# An antibody against DsbA, one variant at a time

Disulfide bond formation protein DsbA, here from the bacterium Baekduia soli, belongs to a family of enzymes that help other proteins form disulfide bonds. The binder is an antibody Fv, a heavy-chain variable domain paired with a light-chain one. Every structure and every binding result below was computed; none was measured in a laboratory.

Target, DsbA: MCTGYGPRTPVDEPRTLTSAPLPGLRDDDHVRGTGELVVMYGDFSCPRCAVVALELAHGGDRVAFRHFALKARHPRAVALARAAEAAALQDAFWAFHDALFSDQGHIDDPHLWQRCATLGLDVARFDADRRSDAVARRVARDLQEGMRAGVTATPALLRPR

Starting design, heavy then light chain: VH: EVQLEESGGGLVTPGGSLRLSCAASGYIFGFFDMSWVRQTPEKRLEWVAFINPDGKETSYPDTVKGRFTISRDDAKNTLYLQMSSLQSEDTAMYYCTRDGRYTGGYWGRGTTLTVSS VL: QAVVTQESALTTSPGETVTLTCRSSTGAITTSNYANWVQEKPDHLFTGLIGATSNRAAGVPVRFSGSLIGGKAALTITGAQTEDEAIYFCALRTYSYAVFGGGTKLTVL

In silico complex, binder last:
Amino acid sequence: MCTGYGPRTPVDEPRTLTSAPLPGLRDDDHVRGTGELVVMYGDFSCPRCAVVALELAHGGDRVAFRHFALKARHPRAVALARAAEAAALQDAFWAFHDALFSDQGHIDDPHLWQRCATLGLDVARFDADRRSDAVARRVARDLQEGMRAGVTATPALLRPR
Amino acid sequence: EVQLEESGGGLVTPGGSLRLSCAASGYIFGFFDMSWVRQTPEKRLEWVAFINPDGKETSYPDTVKGRFTISRDDAKNTLYLQMSSLQSEDTAMYYCTRDGRYTGGYWGRGTTLTVSS
Amino acid sequence: QAVVTQESALTTSPGETVTLTCRSSTGAITTSNYANWVQEKPDHLFTGLIGATSNRAAGVPVRFSGSLIGGKAALTITGAQTEDEAIYFCALRTYSYAVFGGGTKLTVL
Repeated sequence: MCTGYGPRTPVDEPRTLTSAPLPGLRDDDHVRGTGELVVMYGDFSCPRCAVVALELAHGGDRVAFRHFALKARHPRAVALARAAEAAALQDAFWAFHDALFSDQGHIDDPHLWQRCATLGLDVARFDADRRSDAVARRVARDLQEGMRAGVTATPALLRPR
Repeated sequence: EVQLEESGGGLVTPGGSLRLSCAASGYIFGFFDMSWVRQTPEKRLEWVAFINPDGKETSYPDTVKGRFTISRDDAKNTLYLQMSSLQSEDTAMYYCTRDGRYTGGYWGRGTTLTVSS
Repeated sequence: QAVVTQESALTTSPGETVTLTCRSSTGAITTSNYANWVQEKPDHLFTGLIGATSNRAAGVPVRFSGSLIGGKAALTITGAQTEDEAIYFCALRTYSYAVFGGGTKLTVL
């Protein structure tokens, strides 16, 4: 069950919901790849996000990932988003992003710590950072900006012109 | 715990070729960006090559573009720099790095290239 | 391409606070430049200290901090120690490349 609020879109298609100008890249966006920019709003506990994220990883697009983590819909959504941001502070955002989406059945804290250790990250630093105000503000900001951009469910793909 | 060990440096005449290697351990090599950075005899640092985890995205500064090729072999946890058409200006200590904007990188101890006639 | 400029040398004493700076020829340094600080110690030992302007790498002592001051990137060592004697390089980053400054030789006497 990987949904936000609002009517469901057609099966297996990401939502494109806004008539407002699409948001451009922000200085602190997590970006990889080359080609045309696509901005993905996603939730690491959402099964459809995993499918879309893996398709984008193998495509030719330049991808920016932003959090759309609603705790009321997915109990671990905020914790996973904060975990990914803590990994980002050790240059491991995309590695952690891909690890989470490749195995959504193991999202509890012991498995998050194990992923950090496997990636060669400092686990104590990761644990402190995911509880930090800066990480919390980043995750909350992405959610709020996504809602303003018309995102109501994940995954959402926005393609600036 | 991240460890990077460069090898393959040496003395080459101008116009020659050489391949540098970097053995990586202490992390999952295939998940991370890697770069080569060199330090000239004047102690200037210059980035010379970048490769992403799947090896499909590479980039180079104009000073080496077309002459240097970065590659990786994830099965061997090894990063490579193939250098050709070497010039005296390429004389430097070459460092393998696990790249990234958030940490200043993890650096090896370097291997020396000398280009001299 | 940007030219990144640092002080060539600075001297401090144990226990003192010292600030090294990094300036770009193309204008004020902002968080979008992701300023990095790297330490070089004898026998070619390079250690990443700071990335993304102010993010201290794991294992780096808390006396090292990064910031933006007056359009420059800054590395501050609060309570310098004799082992902090080193060359410090600033780098401005995008995803795939770095432009390094000339390095600042810090002497701790």

Residues are numbered sequentially along each chain, not by an antibody numbering scheme.

In the starting model, the heavy chain's third loop ran along target residues Ala88 to Asp91. Its first loop placed Ile28, Phe31 and Phe32 against the helical residues Ala92, Ala95, Thr118 and Leu119. Light-chain Ser32 and Tyr34 met target Asp27, while light-chain Asn55 reached Leu89 and Arg125.

## The heavy chain's third loop at Asp91

The first variant carried a single mutation, heavy-chain Gly100 to Ser. Gly100 sat close to target Asp91 but made no firm contact. Relative to the current lead, the mutation seemed to disfavor complex formation strongly in the prediction, so the lead stayed as it was. The model could not place the variant reliably, leaving no contacts to compare. Perhaps there was little room for even a small side chain here.

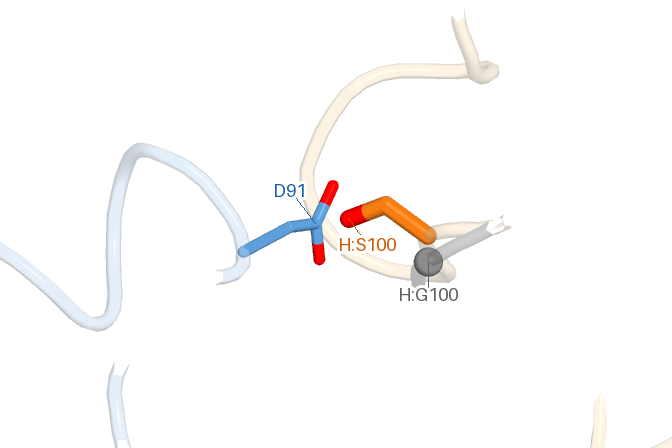
Heavy-chain Gly100 to Ser, near target Asp91, with the old side chain gray, the new one orange and target residues blue. The close-ups each come from a single predicted structure, whose polar contacts are dashed; the text follows the consensus of the predictions, so the two can differ.

Next came two neighboring mutations, heavy-chain Arg101 to Tyr and Tyr102 to Asn. Both original residues hydrogen-bonded to target Asp91 through their backbones, and the Tyr102 ring also lay against Ala88, Leu89 and Asp91. When the pair was introduced into the current lead, predicted binding was severely weakened, and neither was kept. Again no trustworthy pose emerged. Asn is smaller than Tyr and has no ring, which may have contributed, but the two mutations cannot be separated.

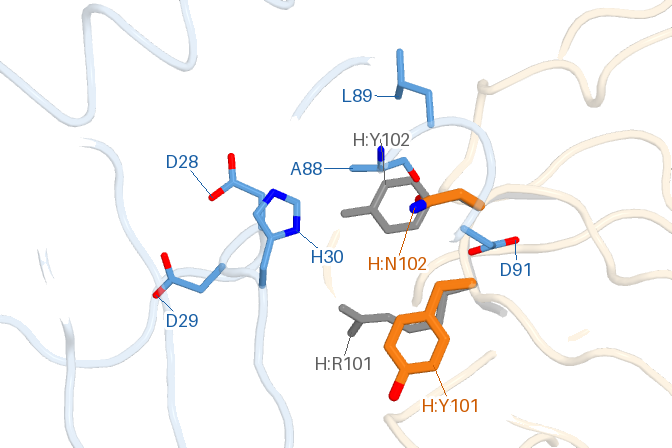
Heavy-chain Arg101 to Tyr and Tyr102 to Asn, with target residues including Ala88, Leu89 and Asp91.

## The light chain's first loop at Asp27

Light-chain Ser32 rested against target Asp27, and the next variant changed it to Asn. Now, when it came to Ser32 to Asn, predicted binding stayed about where it was, and Ser was retained. Asn32 kept the contact and added a side-chain hydrogen bond to Asp27. Elsewhere, heavy-chain Tyr102 lost its packing against Asp91, which may have offset that gain.

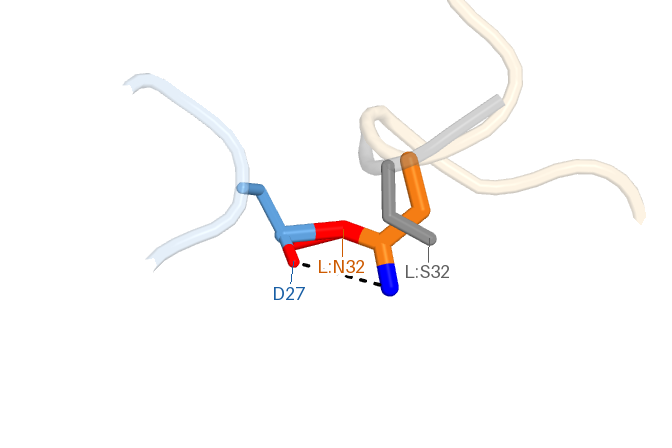
Light-chain Ser32 to Asn, facing target Asp27.

A triple variant followed: heavy-chain Phe32 to Met, heavy-chain Gly100 to Arg and light-chain Ser32 to Lys. Phe32 had packed against target Ala92, Ala95 and Leu119, Gly100 lay near Asp91, and Ser32 touched Asp27. Against the current lead, this combination likely lost on binding by a wide margin, and it was dropped. The modelled antibody shifted to a different pose, in which Met32 and Lys32 had no lasting contact and Arg100 only came near Asp27. With three changes and a new pose, no single cause can be named.

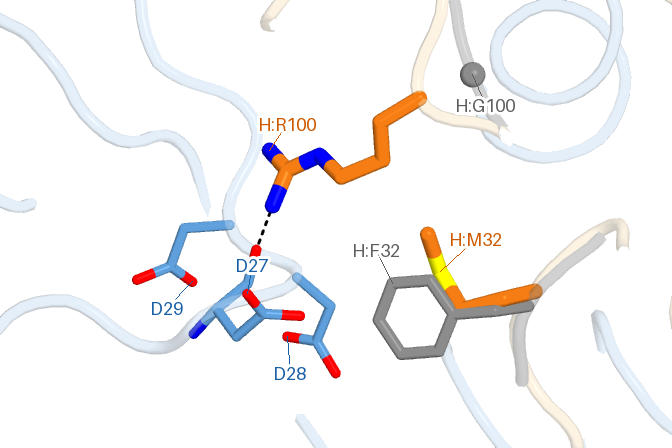
Heavy-chain Phe32 to Met and Gly100 to Arg, with target Asp27, Asp28 and Asp29.

## Tyr102, Tyr27 and Asp99 of the heavy chain

Heavy-chain Tyr102 was then changed alone, to Gly. It still packed on target Ala88, Leu89 and Asp91 and bonded to Asp91 through its backbone. Relative to the current lead, Tyr102 to Gly seemed to disfavor complex formation strongly in the model, and Tyr stayed. No dependable pose was found. Gly has no side chain to replace the lost ring, a likely reason for the drop.

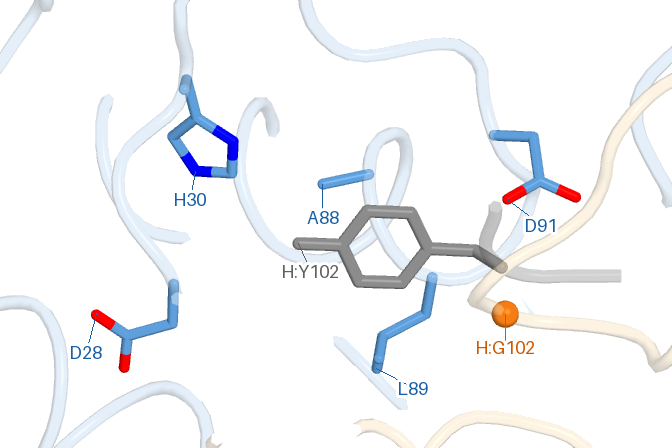
Heavy-chain Tyr102 to Gly, with target residues including Ala88, Leu89 and Asp91.

In the heavy chain's first loop, Tyr27 was changed to Arg. Tyr27 hovered near target Thr118, Leu119 and Gly120 without a firm hold. When Tyr27 to Arg was introduced into the current lead, predicted binding was greatly weakened, so Tyr was kept. The antibody moved to another pose, where Arg27 packed on target Val51 and bonded to Glu55 through its backbone. A bulky positive charge may have suited the original site poorly.

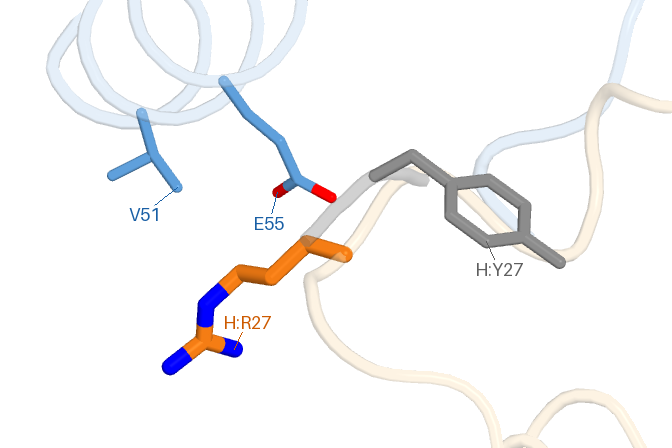
Heavy-chain Tyr27 to Arg, with target Val51 and Glu55.

Heavy-chain Asp99 was changed to Pro in the next variant. Asp99 was another residue close to target Asp91 with no firm contact. Now, when it came to Asp99 to Pro, predicted binding got much better, and the variant became the current lead. Pro99 itself gained no contact, but in the first loop Tyr27 and Ile28 now packed on target Leu119, and Ile28 formed a backbone-to-backbone hydrogen bond with Thr118. Removing a negative charge from the vicinity of Asp91 may have helped.

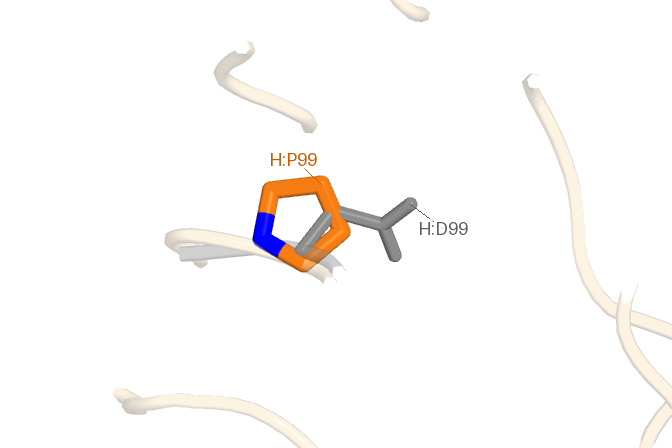
Heavy-chain Asp99 to Pro, where no target residue is close enough to be drawn.

## The first heavy-chain loop at Leu119

Two mutations came next, heavy-chain Ile28 to Ala and light-chain Tyr95 to Arg. Ile28 had the Thr118 backbone bond and packed on target Thr118 and Leu119. Light-chain Tyr95 packed on target Arg32 and hydrogen-bonded through its side chain to the backbone of Gly33. Against the current lead, the pair likely won on binding, and both mutations were carried forward. Ala28 kept the backbone bond and the Leu119 packing, while light-chain Arg95 still packed on target Arg32. Heavy-chain Glu57 gained a side-chain bond to the backbone of Gly33, but other contacts disappeared, so the contacts do not clearly explain the gain.

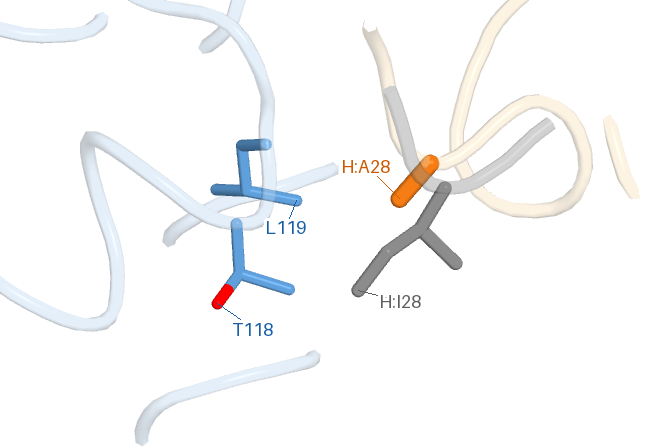
Heavy-chain Ile28 to Ala, with target Thr118 and Leu119.

The following variant combined heavy-chain Phe31 to Lys, heavy-chain Lys56 to Arg and light-chain Ser32 to Arg. Phe31 packed on target Ala95, Asp98, Ala99 and Leu119, Lys56 only approached His58, and Ser32 touched Asp27. Relative to the current lead, the trio seemed to favor complex formation in the prediction, and all three mutations were adopted. Lys31 kept only the Leu119 contact, and light-chain Arg32 still packed on Asp27. Heavy-chain Arg56 now hydrogen-bonded through its side chain to the backbone of Ala57 and His58, a plausible contribution, though the three were never tested apart.

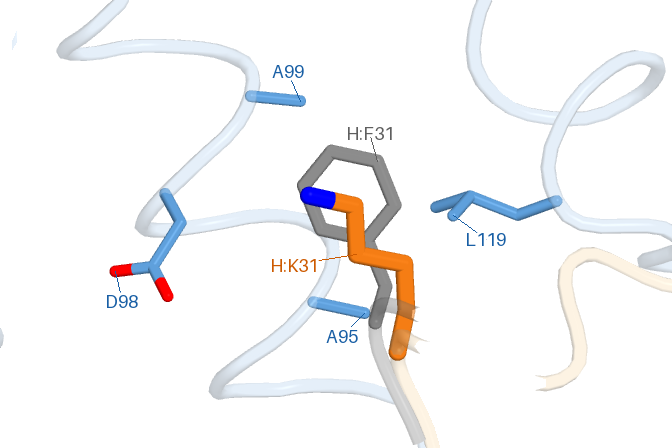
Heavy-chain Phe31 to Lys, with target Ala95, Asp98, Ala99 and Leu119.

## The light chain's second loop at Leu89 and Arg125

Another triple variant brought in heavy-chain Pro99 to Phe, heavy-chain Thr103 to Tyr and light-chain Asn55 to Trp. Pro99 lay near target Asp91. Thr103 packed on Gln90 and Asp91 and bonded to Asp91 through both backbone and side chain. Asn55 packed on Leu89, and its side chain bonded to the Leu89 backbone and to Arg125. When all three were introduced into the current lead, predicted binding was heavily weakened, and none was kept. Tyr103 lost its side-chain bond to Asp91, and Trp55 kept only its packing on Leu89. The lost polar contacts offer a likely reason, without showing which mutation mattered most.

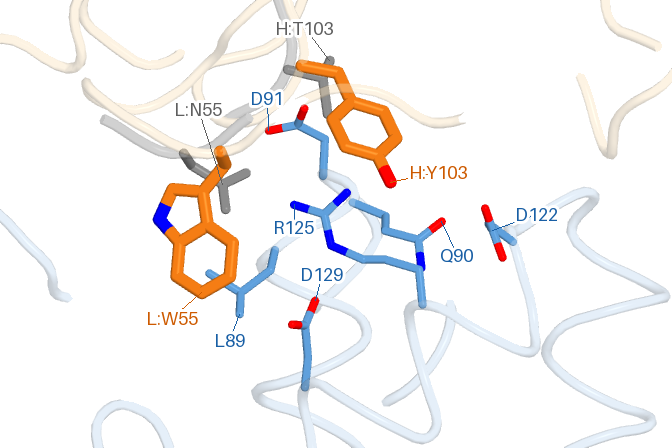
Heavy-chain Thr103 to Tyr and light-chain Asn55 to Trp, with target residues including Leu89, Asp91 and Arg125.

Light-chain Ala58, which packed on target Asp122 and Arg125, was changed to Thr. Now, when it came to Ala58 to Thr, predicted binding stayed roughly where it was, and Ala remained. Thr58 held on to Asp122 but lost Arg125, a contact that may have counted for little.

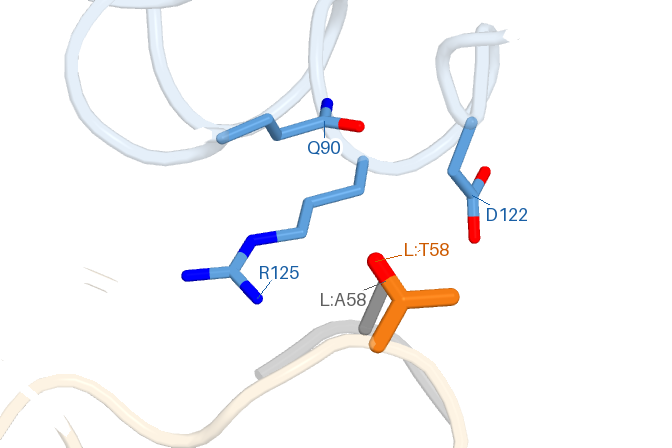
Light-chain Ala58 to Thr, with target Gln90, Asp122 and Arg125.

Light-chain Asn55 was then changed alone, to Ala, with its contacts to target Leu89 and Arg125 intact beforehand. Against the current lead, Asn55 to Ala likely lost on binding, and Asn stayed. Ala55 made no steady contact with the target. Its side chain cannot form hydrogen bonds, which probably accounts for at least part of the loss.

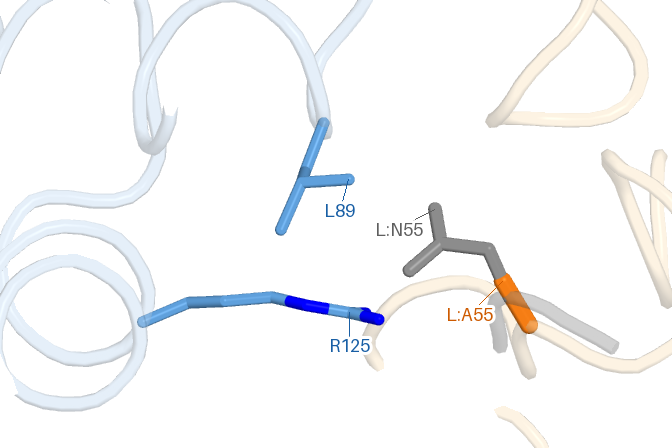
Light-chain Asn55 to Ala, with target Leu89 and Arg125.

A light-chain pair followed, Tyr34 to Asp and Arg95 to Lys. Tyr34 packed on target Asp27 and bonded to its backbone through the side chain, while Arg95 only came near Val31, Arg32 and Gly33. Relative to the current lead, the pair seemed to leave predicted complex formation about unchanged, and the lead was not replaced. Asp34 lost its hold on Asp27, and Lys95 lay much as Arg95 had. Heavy-chain Arg98 and Arg101 gained side-chain bonds to the backbones of Gln90 and Asp27, which may have compensated.

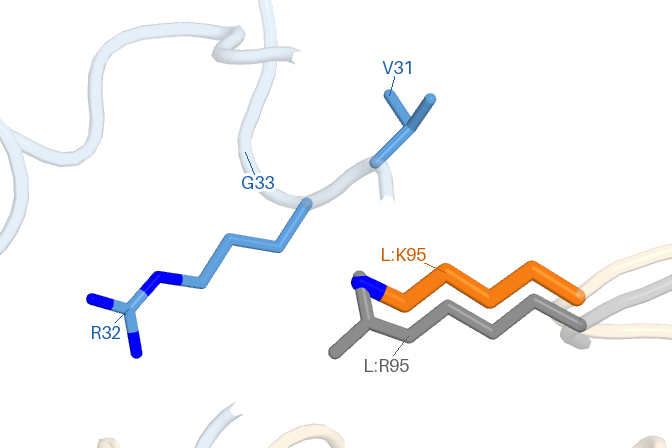
Light-chain Arg95 to Lys, with target Val31, Arg32 and Gly33.

## Both chains, and the heavy-chain loops together

The next variant joined heavy-chain Lys31 to Trp, heavy-chain Gly100 to Arg and light-chain Ala57 to Tyr. Lys31 packed on target Leu119, while Gly100 and Ala57 lay near Asp91 and Arg125 respectively. When the three were introduced into the current lead, predicted binding was drastically weakened, and all were discarded. The model gave no reliable pose. All three side chains grew, so crowding is possible, but the culprit is unclear.

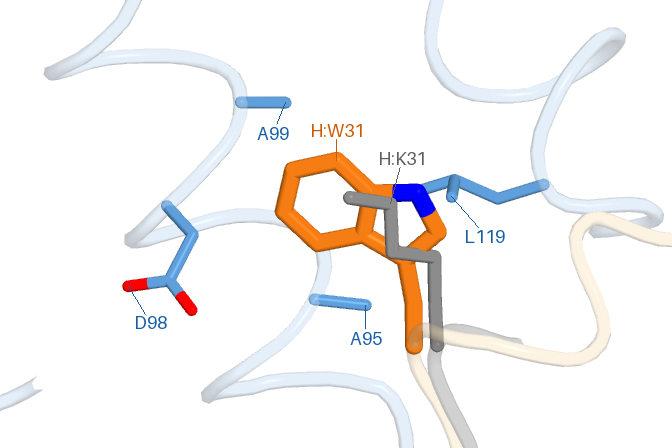
Heavy-chain Lys31 to Trp, with target Ala95, Asp98, Ala99 and Leu119.

Three heavy-chain mutations came together next: Gly26 to Asp, Phe32 to Val and Glu57 to Asp. Gly26 lay near target Gly120, Phe32 packed on Ala92 and Leu119, and Glu57 packed on Gly33 and Thr34 while its side chain bonded to the Gly33 backbone. Now, when it came to this trio, predicted binding got worse, and the lead was unchanged. None of the new residues made a steady contact. Val and Asp are smaller than the residues they replaced, which may be why both contacts were lost.

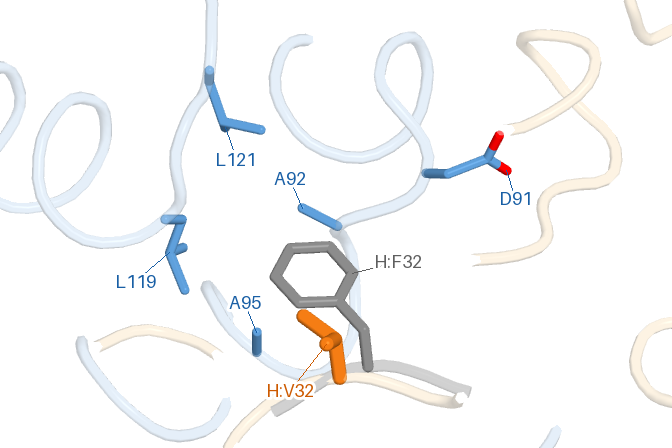
Heavy-chain Phe32 to Val, with target residues including Ala92, Ala95 and Leu119.

The last variant held heavy-chain Ala28 to Lys, Lys31 to Gly and Tyr102 to Leu. Ala28 packed on target Leu119 and shared a backbone-to-backbone bond with it, Lys31 also packed there, and Tyr102 covered Ala88, Leu89 and Asp91. Against the current lead, the combination likely lost on binding, and it was set aside. Lys28 kept its Leu119 packing, Gly31 made no firm contact, and Leu102 packed only on Leu89 while retaining its backbone bond to Asp91. Losing the aromatic ring at 102 may have contributed.

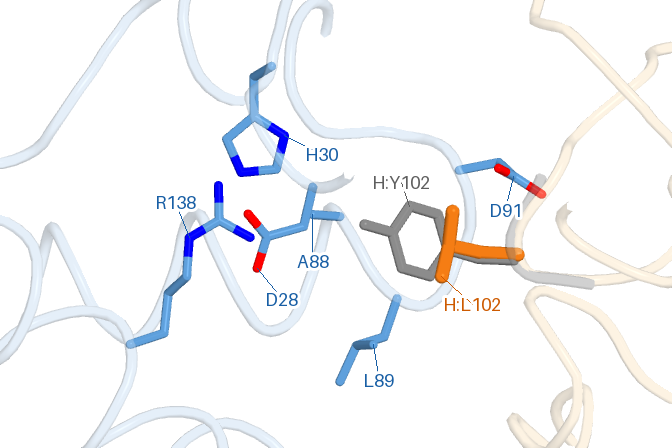
Heavy-chain Tyr102 to Leu, with target residues including Ala88, Leu89 and Asp91.

## The final design

The overall best was the variant that brought in heavy-chain Lys31 and Arg56 with light-chain Arg32, on top of heavy-chain Pro99 and Ala28 and light-chain Arg95. Its predicted binding was far better than that of the starting design.

Final design, heavy then light chain: VH: EVQLEESGGGLVTPGGSLRLSCAASGYAFGKFDMSWVRQTPEKRLEWVAFINPDGRETSYPDTVKGRFTISRDDAKNTLYLQMSSLQSEDTAMYYCTRPGRYTGGYWGRGTTLTVSS VL: QAVVTQESALTTSPGETVTLTCRSSTGAITTRNYANWVQEKPDHLFTGLIGATSNRAAGVPVRFSGSLIGGKAALTITGAQTEDEAIYFCALRTRSYAVFGGGTKLTVL

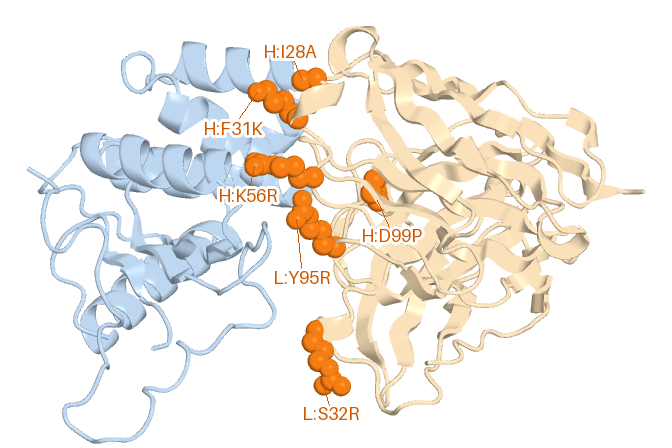
The whole final complex, with the target pale blue, the binder pale orange and the side chains that differ from the start shown as orange spheres.

## What this target wants from a binder

The predictions favor a heavy-chain third loop that fits closely along Ala88 to Asp91 of the target. Position 102 wants a tyrosine: Gly alone was costly, and Asn and Leu both appeared in losing combinations. Position 100 favors glycine, since Ser alone did badly and Arg fared no better in company. At 99, Pro was strongly preferred to Asp, which argues against a negative charge beside Asp91. Thr103 is best kept for its polar contacts, although its replacement was tested only in combination.

Around Leu119, the predictions favor keeping Tyr27, where Arg alone was harmful, and the aromatic Phe32, with less certainty because its replacements always came with other changes. Ala28, Lys31 and Arg56 arrived in winning combinations, so their separate worth is unknown. Glu57, which reaches Gly33 and Thr34, also looks worth keeping, with the same caution.

On the light chain, Asn55 is the clearest requirement: a polar side chain that can bond to Arg125 and the Leu89 backbone. Position 58 accepted Ala or Thr equally. Position 32, facing Asp27, tolerated Ser or Asn, and Arg came with a gain shared among three mutations. Positions 34 and 95 seemed forgiving when changed together. Above all, the predictions advise against adding bulk at heavy-chain Gly100, stripping the ring from Tyr102 or removing the polar group at light-chain Asn55.